Designing an antibody against the phytocyanin domain of early nodulin-like protein 7

A protein surface that mixes aromatic rings, aliphatic side chains and charges of both signs poses a chemical problem. A binder has to cover the nonpolar groups while compensating any polar group that it pulls away from water. Our site is such a surface, on the phytocyanin domain of early nodulin-like protein 7 from Arabidopsis thaliana, and our binder is an antibody Fv.

Target sequence: RDFKVGDEFGWRVPLQNDSAVYSHWASSNRFHIGDSLSFVYDKDSVMEVDKWGFYHCNGSDPITAFDNGNSTFDLDRPGLFYFISGSNQHCTSGQRLIVEVMH

Starting design: VH: QVQLVQSGAEVKKPGASVKVSCKAFGYTSIRYDIHWVRQAPGQGLEWVGWIDFREGDTRYAQKFQGRVTMTRDTSISTAYMELSRLRSDDTAVYYCARHEEFNPDLYFAYWGQGTMVTVSS VL: DIQMTQSPSSVSASVGDRVTIACQASQSIGNALNWYQQRPGKAPQLLIYKATSLQSGVPSRFSGSGSGTDFTLTINSLQPEDFATYYCQQVFGNGITFGGGTKLEIK

Co-folded model of the target and the binder:
Amino acid sequence: RDFKVGDEFGWRVPLQNDSAVYSHWASSNRFHIGDSLSFVYDKDSVMEVDKWGFYHCNGSDPITAFDNGNSTFDLDRPGLFYFISGSNQHCTSGQRLIVEVMH
Amino acid sequence: QVQLVQSGAEVKKPGASVKVSCKAFGYTSIRYDIHWVRQAPGQGLEWVGWIDFREGDTRYAQKFQGRVTMTRDTSISTAYMELSRLRSDDTAVYYCARHEEFNPDLYFAYWGQGTMVTVSS
Amino acid sequence: DIQMTQSPSSVSASVGDRVTIACQASQSIGNALNWYQQRPGKAPQLLIYKATSLQSGVPSRFSGSGSGTDFTLTINSLQPEDFATYYCQQVFGNGITFGGGTKLEIK
């Protein structure tokens, strides 16, 4: 299955009253190997990063990065995947996502 | 409800090594990270490094790179910090602190009680 | 490394006073700043995370403000149990650093 991250909200800086929008979105879904994530955005970016990069909003050494406005990531292994906006300010404002893929 | 309990105080001579333990009690998930923070007498807090408790990955502050090793044993919910080639300015209280893996905000809500390490001839 | 300059280094105040403590980062850290209280002989305890978010169980007389480089911890209506040392902590970038601390003494 392909999941649109944030549903209709898309991938952008969270609203001030809903800074946990992506954590809520992730917790309301179940992800399995073979699923994919689609990030839809304007004038932004998305990066897959390691755990350290996620917590520090550090996109200097991403696993994969896109800035093309509509980016798809395959969930090809179980465990945790970490995503941030390449904008440090957007990431620290809550534009980041942890996904757990079930075994 | 998580509690972190650290090993007891240590007195060491310069040049020796010390290994401090930090055991987690309460909720038994292994999905957390352990950070180590030290505080010299009368001084502020200094971050030493980090270990991913589930996967075992580590990162150390540059000041300690080459002298510190962090490990863990998931079967007994215990993290370890070993500091080698001790010198007198390593005298400090060493704290472990816990951060939950699914919490995207990095802060330390749970701390151990601290372990005093004294380095003197 | 990102340096955190905390001021004042100490302050004396009376019960009921309003106290402010400042923390300045050497570069913008967004809202990646936390505040801790440390009582003598005890481990630090989290007060504020993400610059402004109050940790569960922390009295509402504590508040945090600021973003970027300039941050403030405010204690409204100081209580006897609030005498302690307060530390800011940045969690931005490739390391973690703390401010030098502010010792709050009750007159």
């Amino acid at each position: 299955r392909d999941f649109k991250v944030g549903d209709e909200f898309g991938w952008r800086v969270p609203l001030q009253n809903d800074s946990a929008v992506y954590s809520h979105w992730a917790s309301s879904n179940r992800f399995h190997i073979g699923d994919s994530l689609s990030f839809v955005y304007d004038k932004d970016s998305v990066m897959e990063v390691d755990k350290w990069g996620f917590y520090h909003c550090n996109g200097s050494d991403p696993i994969t990065a896109f800035d093309n406005g509509n980016s798809t990531f395959d969930l090809d292994r179980p465990g945790l995947f970490y995503f941030i906006s390449g904008s440090n300010q957007h990431c620290t404002s809550g534009q980041r996502l942890i996904v757990e893929v079930m075994h | 409800q998580v509690q972190l309990v650290q090993s007891g105080a240590e007195v060491k001579k310069p040049g020796a090594s010390v290994k401090v333990s930090c055991k987690a009690f309460g909720y038994t998930s292994i999905r957390y990270d352990i950070h180590w923070v030290r505080q010299a007498p009368g001084q502020g807090l200094e971050w030493v490094g980090w270990i991913d408790f589930r996967e075992g990955d580590t990162r150390y502050a540059q000041k300690f790179q080459g002298r510190v090793t962090m490990t863990r044993d998931t079967s007994i919910s215990t993290a370890y910090m070993e500091l080698s080639r001790l010198r007198s300015d390593d005298t400090a209280v060493y704290y472990c602190a816990r951060h939950e893996e699914f919490n995207p905000d990095l802060y330390f809500a749970y701390w151990g009680q601290g372990t005093m390490v004294t380095v003197s001839s | 490394d990102i340096q955190m300059t905390q001021s004042p280094s100490s302050v004396s105040a009376s019960v009921g006073d309003r106290v402010t403590i400042a923390c300045q980062a050497s570069q913008s850290i967004g809202n990646a700043l936390n505040w801790y209280q440390q009582r003598p002989g005890k481990a630090p305890q989290l007060l504020i995370y993400k610059a402004t978010s109050l940790q569960s169980g922390v009295p509402s007389r504590f508040s945090g403000s600021g973003s970027g480089t300039d941050f403030t911890l405010t204690i409204n209506s100081l209580q006897p149990e609030d005498f302690a040392t307060y530390y800011c902590q940045q969690v931005f970038g490739n390391g973690i650093t703390f401010g030098g601390g502010t010792k709050l003494e009750i007159k």

All structures here are predicted, and every verdict on binding is computed from their interfaces rather than measured. Antibody residues are marked HC for heavy chain or LC for light chain, and residues with neither mark belong to the target. Numbering is sequential along each chain and follows no antibody scheme.

In the starting model, HC Asp33, HC Asp52 and HC Glu101 surround target Lys51, while HC Arg31, HC Arg59 and HC Asp105 pair with Glu100, Asp50 and Arg96, respectively. HC Trp47 and HC Trp50 lie against Trp52. CDR-H3 covers Phe54, Tyr55, Leu80 and Ile98, and CDR-L3 meets His56, Asn58, Asn88 and Thr92. Each trial is compared with the parent sequence, meaning the best design so far.

Trial 1. Given LC I96T in CDR-L3, the variant is expected to surpass the parent sequence in binding the target. The isoleucine only grazes target His56, and the smaller, more polar threonine makes no lasting contact. Elsewhere, HC Leu106 settles against His56, while LC Gly93 loses a backbone hydrogen bond to it. Any benefit is therefore probably indirect, through an adjustment of the loops around the histidine. The substitution is carried forward.

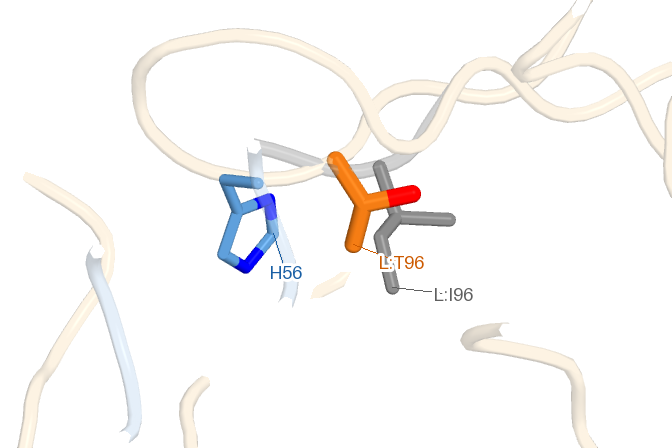
LC I96T beside target His56, with the old side chain in gray, the new one in orange and the target in blue. Here and below, any dashes link polar atoms that lie close in one sampled model; the discussion ignores those that don't recur across predictions.

Trial 2. Swapped into the parent sequence, HC R59V and LC F92T are predicted to impair binding severely. In CDR-H2, HC Arg59 supplies a salt bridge to target Asp50 and rests on Trp52. In CDR-L3, LC Phe92 lies against Cys57, Asn88 and Thr92. Both replacements are much shorter, but the variant cannot be placed reliably on the target, so we can neither describe new contacts nor divide the blame. The pair is discarded.

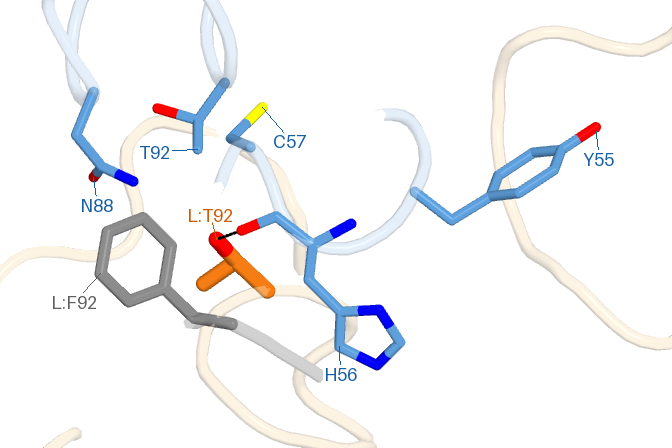
LC F92T with target Tyr55, His56, Cys57, Asn88 and Thr92.

Trial 3. It seems that HC A109E and LC I29V, placed together in the parent sequence, are favorable to predicted binding. At HC position 109 in CDR-H3, neither alanine nor glutamate keeps contact with the target. In CDR-L1, LC Val29 just brushes target Thr92, whereas the isoleucine has no stable contact. So faint a touch does not explain the gain, and neither substitution can be credited alone. Both enter the parent sequence.

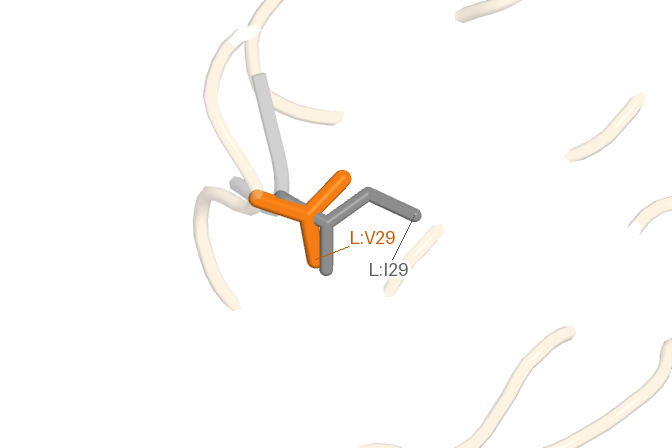
LC I29V, with no target residue near enough to be drawn.

Trial 4. With HC R54L in CDR-H2, the variant is expected to fall far short of the parent sequence. The arginine only skims target Leu80, and the leucine holds no contact. HC Arg31 gains packing against Leu80, as do HC Asp33 and HC Glu101 against Lys51. However, HC Trp50 leaves Trp52, HC Leu106 leaves His56, and the salt bridge from HC Arg59 to Asp50 breaks. The penalty may come from this wider rearrangement. Arginine stays.

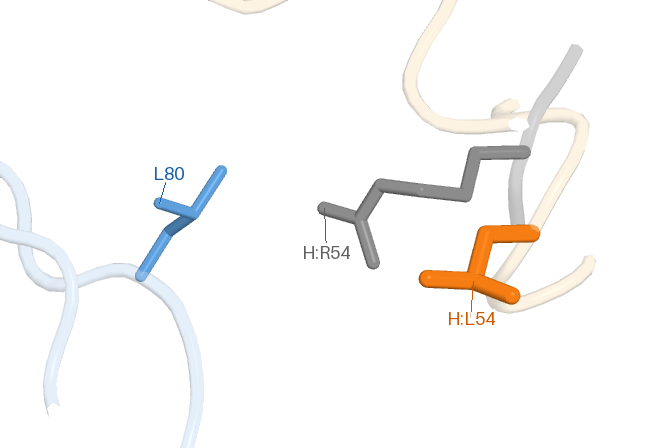
HC R54L near target Leu80.

Trial 5. Introduced into CDR-L3, LC G95N sharply weakens modelled binding. The glycine lightly touches target Trp52 and His56, and the asparagine keeps only the touch on Trp52. New contacts appear, including HC His35 against Trp52, but HC Leu106 loses His56 and LC Asn31 loses both its hydrogen bond and its packing with Thr92. Glycine takes little room and allows unusual backbone angles, either of which this loop may need, and it is retained.

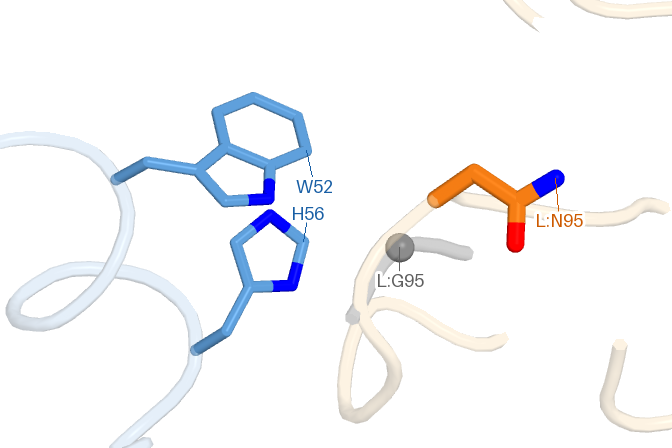
LC G95N with target Trp52 and His56.

Trial 6. In the predictions, HC R59K together with LC F92I seems strongly unfavorable to binding. The lysine preserves the positive charge and the packing against target Trp52, yet misses the salt bridge to Asp50. The isoleucine meets His56 instead of the Cys57, Asn88 and Thr92 patch covered by the phenyl ring, and LC Asn31 also lets go of Thr92. Conserving charge and hydrophobicity evidently need not conserve geometry. Either substitution could be responsible, and neither is kept.

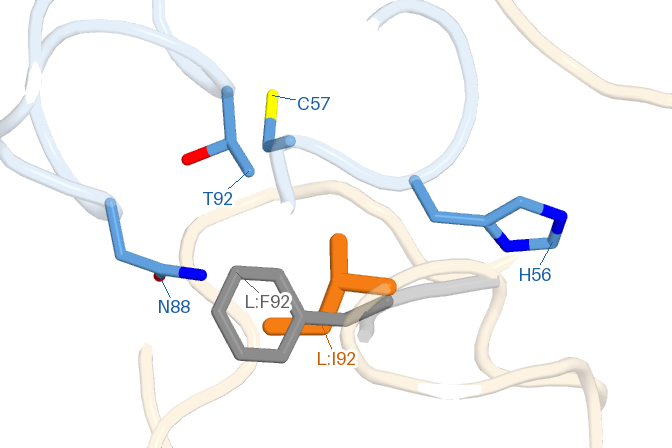
LC F92I among target His56, Cys57, Asn88 and Thr92.

Trial 7. Given LC V91F in CDR-L3, the variant is expected to bind far less well than the parent sequence. Valine makes glancing contact with target Tyr55 and His56, and the larger phenylalanine adds only a similar touch on Arg96. Nearby, LC Asn94 shifts its hydrogen bond from Asn58 to Trp52. The ring plausibly displaces the loop without finding a surface to settle on, so the added bulk earns little. Valine remains.

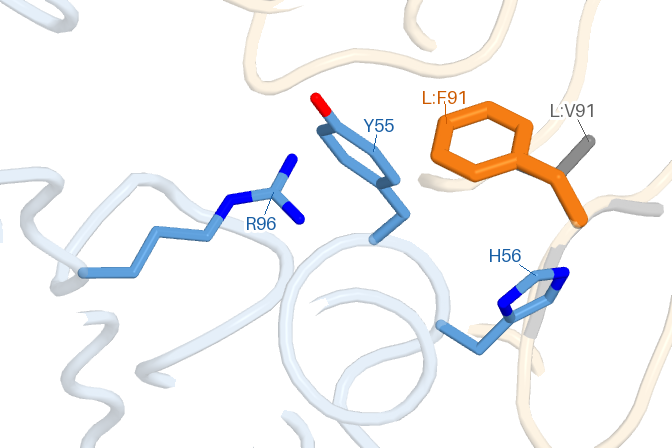
LC V91F with target Tyr55, His56 and Arg96.

Trial 8. Swapped into the parent sequence, LC F92N impairs computed binding. The asparagine forms a hydrogen bond with target Asn88 but gives up the ring's packing across Cys57, Asn88 and Thr92. Hydrogen bonds from LC Lys50 to Ser19 and from LC Asn94 to Asn58 also disappear, though LC Ala32 gains contact with Thr92. This trial isolates the position, and suggests that broad coverage of the patch is worth more than the new polar bond. Phenylalanine is kept.

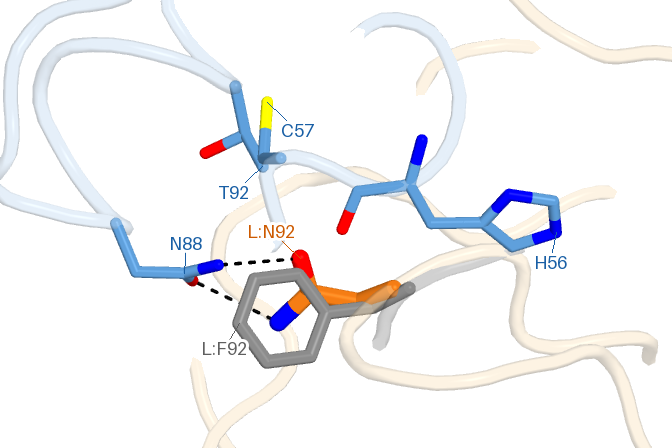
LC F92N beside target His56, Cys57, Asn88 and Thr92.

Trial 9. It seems that HC R54L and LC V91H, when combined, are highly unfavorable to predicted binding. The leucine again loses the light touch on target Leu80. The histidine replaces valine's marginal contacts with a hydrogen bond to the backbone of Tyr55. Because HC R54L already fares badly in this same parent sequence, the histidine's own effect is uncertain, but its new bond does not rescue the pair. Both are dropped.

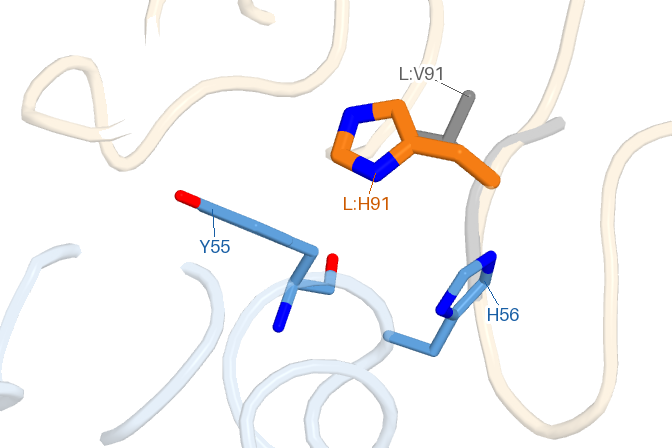
LC V91H with target Tyr55 and His56.

Trial 10. With LC G30Y in CDR-L1, the variant is expected to bind better than the parent sequence. Glycine scarcely reaches target Thr92, whereas tyrosine lies across the helical residues Asn88, Gln89 and Thr92 and forms a hydrogen bond with Asn88. Tyrosine probably suits this polar patch because its ring provides a broad packing surface while its hydroxyl can engage polar groups. No contacts are lost elsewhere, and the substitution is carried forward.

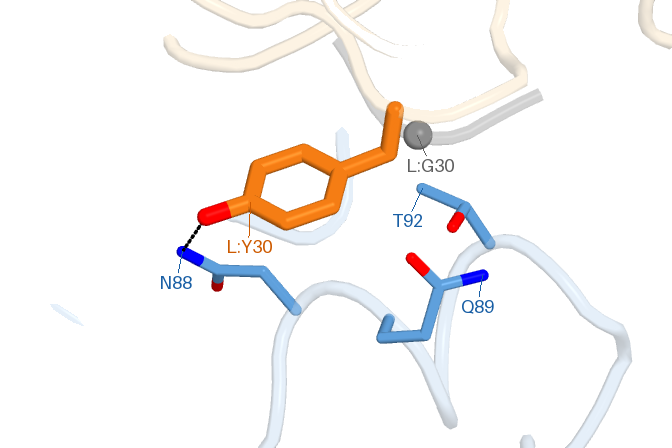
LC G30Y with target Asn88, Gln89 and Thr92.

Trial 11. Placed in the new parent sequence, HC R54I leaves modelled binding about the same. Like leucine, isoleucine loses the faint contact with target Leu80, while HC Arg31 moves against Leu80 and HC Glu101 against Lys51. This time the losses seen in trial 4 do not follow. Both the side chain and the parent sequence differ, so we cannot say which accounts for the tolerance. The substitution is not adopted.

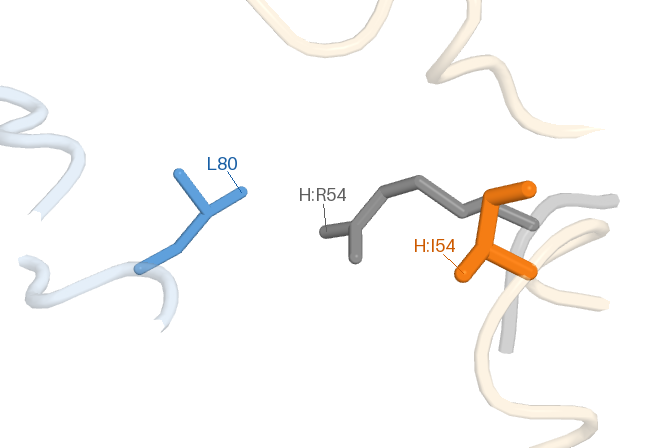
HC R54I near target Leu80.

Trial 12. It appears that HC E101Q, in CDR-H3, is inconsequential for predicted binding. Glutamate forms a salt bridge with target Lys51, rests against Leu80 and makes a backbone hydrogen bond to Tyr55. Neutral glutamine retains only the backbone bond. Lys51 still has other acidic partners, and a new salt bridge from HC Arg54 to Glu100 may offset the loss. The parent sequence is unchanged.

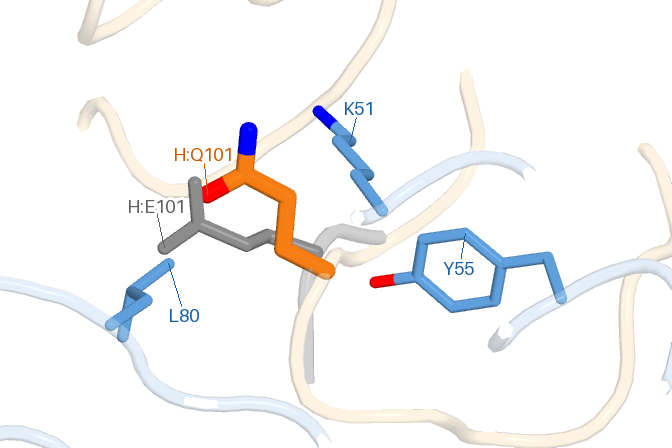
HC E101Q with target Lys51, Tyr55 and Leu80.

Trial 13. Given HC D33Q in CDR-H1, the variant is expected to roughly equal the parent sequence in binding. The aspartate's salt bridge to target Lys51 gives way to glutamine packing against Tyr55. HC Glu101 also loses its bridge to Lys51, but HC Glu55 and HC Asp57 form new ones. The long, flexible lysine seems able to change acidic partners at little cost. Aspartate stays.

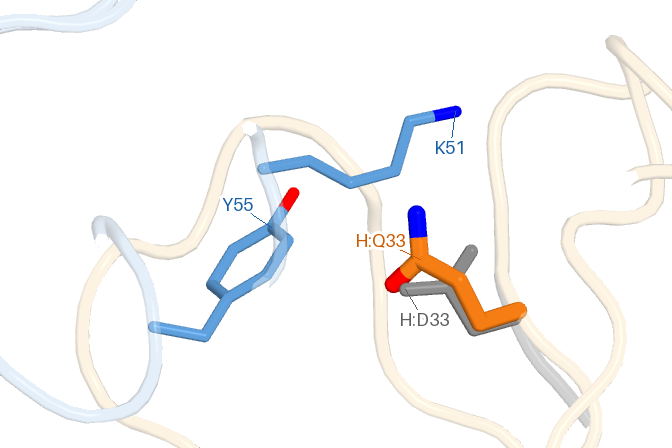
HC D33Q beside target Lys51 and Tyr55.

Trial 14. Swapped into the parent sequence, HC E101W does not appreciably alter computed binding. Tryptophan gives up the salt bridge to target Lys51 but keeps the backbone hydrogen bond to Tyr55 and the contact with Leu80. HC Arg54 again pairs with Glu100, while LC Asn31 loses its hydrogen bond to Thr92. There is apparently room for a large ring here, though no net reward, and it is not retained.

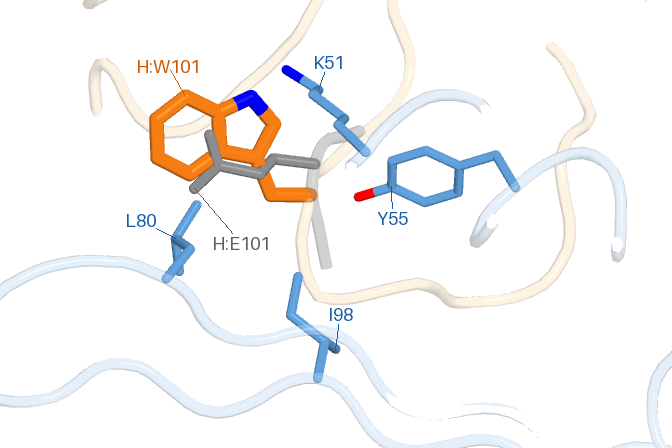
HC E101W among target Lys51, Tyr55, Leu80 and Ile98.

Trial 15. In the model, HC E101M seems to make little difference to binding. Methionine likewise loses the salt bridge to target Lys51 while preserving the Leu80 packing and the Tyr55 hydrogen bond. Glutamate, glutamine, tryptophan and methionine all share that backbone bond, which may explain why such different side chains perform alike. All three replacements also bring HC Trp50 against Tyr55. The parent sequence keeps glutamate.

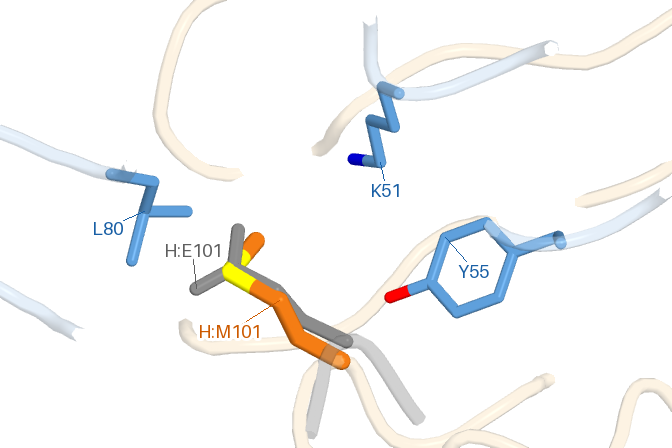
HC E101M with target Lys51, Tyr55 and Leu80.

Trial 16. With HC W50M in CDR-H2, the variant is expected to bind about as well as the parent sequence. The indole lies against target Lys51 and Trp52, whereas methionine only brushes them, and HC Glu101 loses its salt bridge. In exchange, HC Arg54 pairs with Glu100 and LC Asn94 gains a backbone hydrogen bond to Trp52. These gains may balance the looser packing. Tryptophan remains.

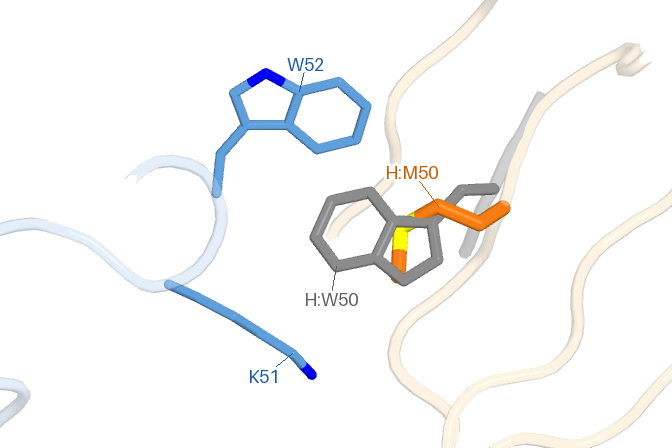
HC W50M beside target Lys51 and Trp52.

Trial 17. Introduced into CDR-L3, LC N94T leaves predicted binding essentially unchanged. In this parent sequence the asparagine has only marginal contact with target Trp52 and Asn58. Threonine makes a backbone hydrogen bond to Trp52. An interfacial hydrogen bond usually replaces bonds to water, which may be why this one brings no clear gain. The substitution is set aside.

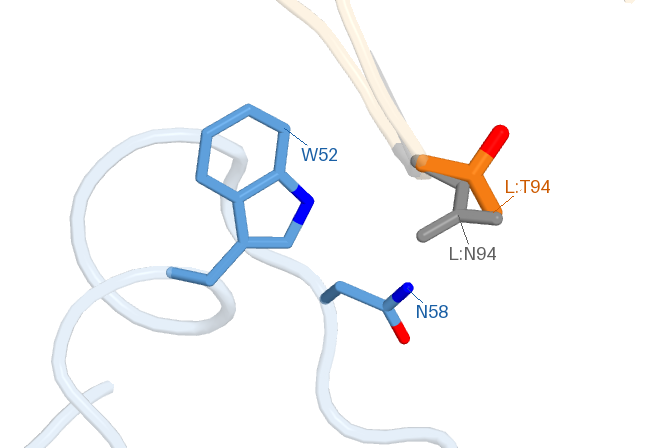
LC N94T with target Trp52 and Asn58.

Trial 18. It seems that HC P104A, placed in CDR-H3, is of little consequence for modelled binding. Alanine reproduces proline's packing against target Phe54 and Arg96 and its backbone hydrogen bond to Arg96, although HC Glu101 loses its bridge to Lys51. A small nonpolar side chain appears sufficient here, even without proline's ring. The parent sequence stands.

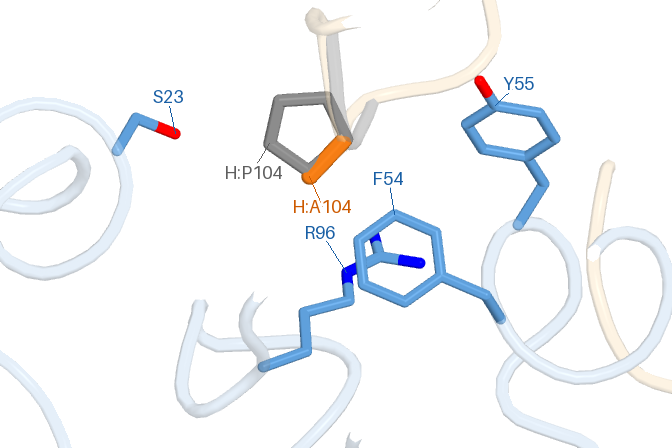
HC P104A with target Ser23, Phe54, Tyr55 and Arg96.

The best design overall is the one from trial 10, which carries HC A109E, LC I29V, LC G30Y and LC I96T. It is predicted to bind far better than the starting design, and its interface is modelled with confidence.

Final design: VH: QVQLVQSGAEVKKPGASVKVSCKAFGYTSIRYDIHWVRQAPGQGLEWVGWIDFREGDTRYAQKFQGRVTMTRDTSISTAYMELSRLRSDDTAVYYCARHEEFNPDLYFEYWGQGTMVTVSS VL: DIQMTQSPSSVSASVGDRVTIACQASQSVYNALNWYQQRPGKAPQLLIYKATSLQSGVPSRFSGSGSGTDFTLTINSLQPEDFATYYCQQVFGNGTTFGGGTKLEIK

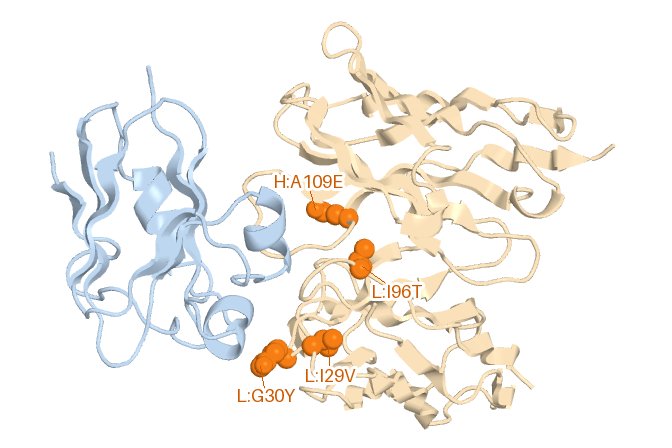
The whole final complex, with the target in pale blue, the binder in pale orange and side chains that differ from the start as orange spheres.

What does this target want from a binder? The predictions favor aromatic coverage of the patch around target Asn88 and Thr92. LC Tyr30 provides packing and a hydrogen bond, LC Phe92 extends the coverage to Cys57, and LC Asn31 bonds to the backbone of Thr92. Near Trp52, Tyr55 and His56, they favor compact residues in CDR-L3, namely LC Val91, LC Gly95 and LC Thr96, with LC Gly93 bonding backbone to backbone with His56.

The heavy chain covers the nonpolar surface in the model, with HC Trp47, HC Trp50 and HC Arg59 on Trp52, HC His99 and HC Leu106 on Tyr55, and HC Phe102 on Leu80 and Ile98. Acidic side chains face Lys51 and Arg96, and HC Arg31 faces Glu100. Several of these positions are untested, so their importance is inferred from contacts alone. Replacing HC Asp33 or HC Glu101 singly is tolerated, as are methionine at HC position 50 and alanine at HC position 104, but none improves predicted binding.

The predictions argue against asparagine at LC position 95, phenylalanine at LC position 91 and removal of the LC Phe92 ring, especially alongside a change to HC Arg59. They also disfavor leucine at HC position 54, although isoleucine is tolerated in a later parent sequence. Above all, they favor keeping CDR-L3 compact where it meets His56 and placing aromatic rings where they can lie across Asn88 and Thr92.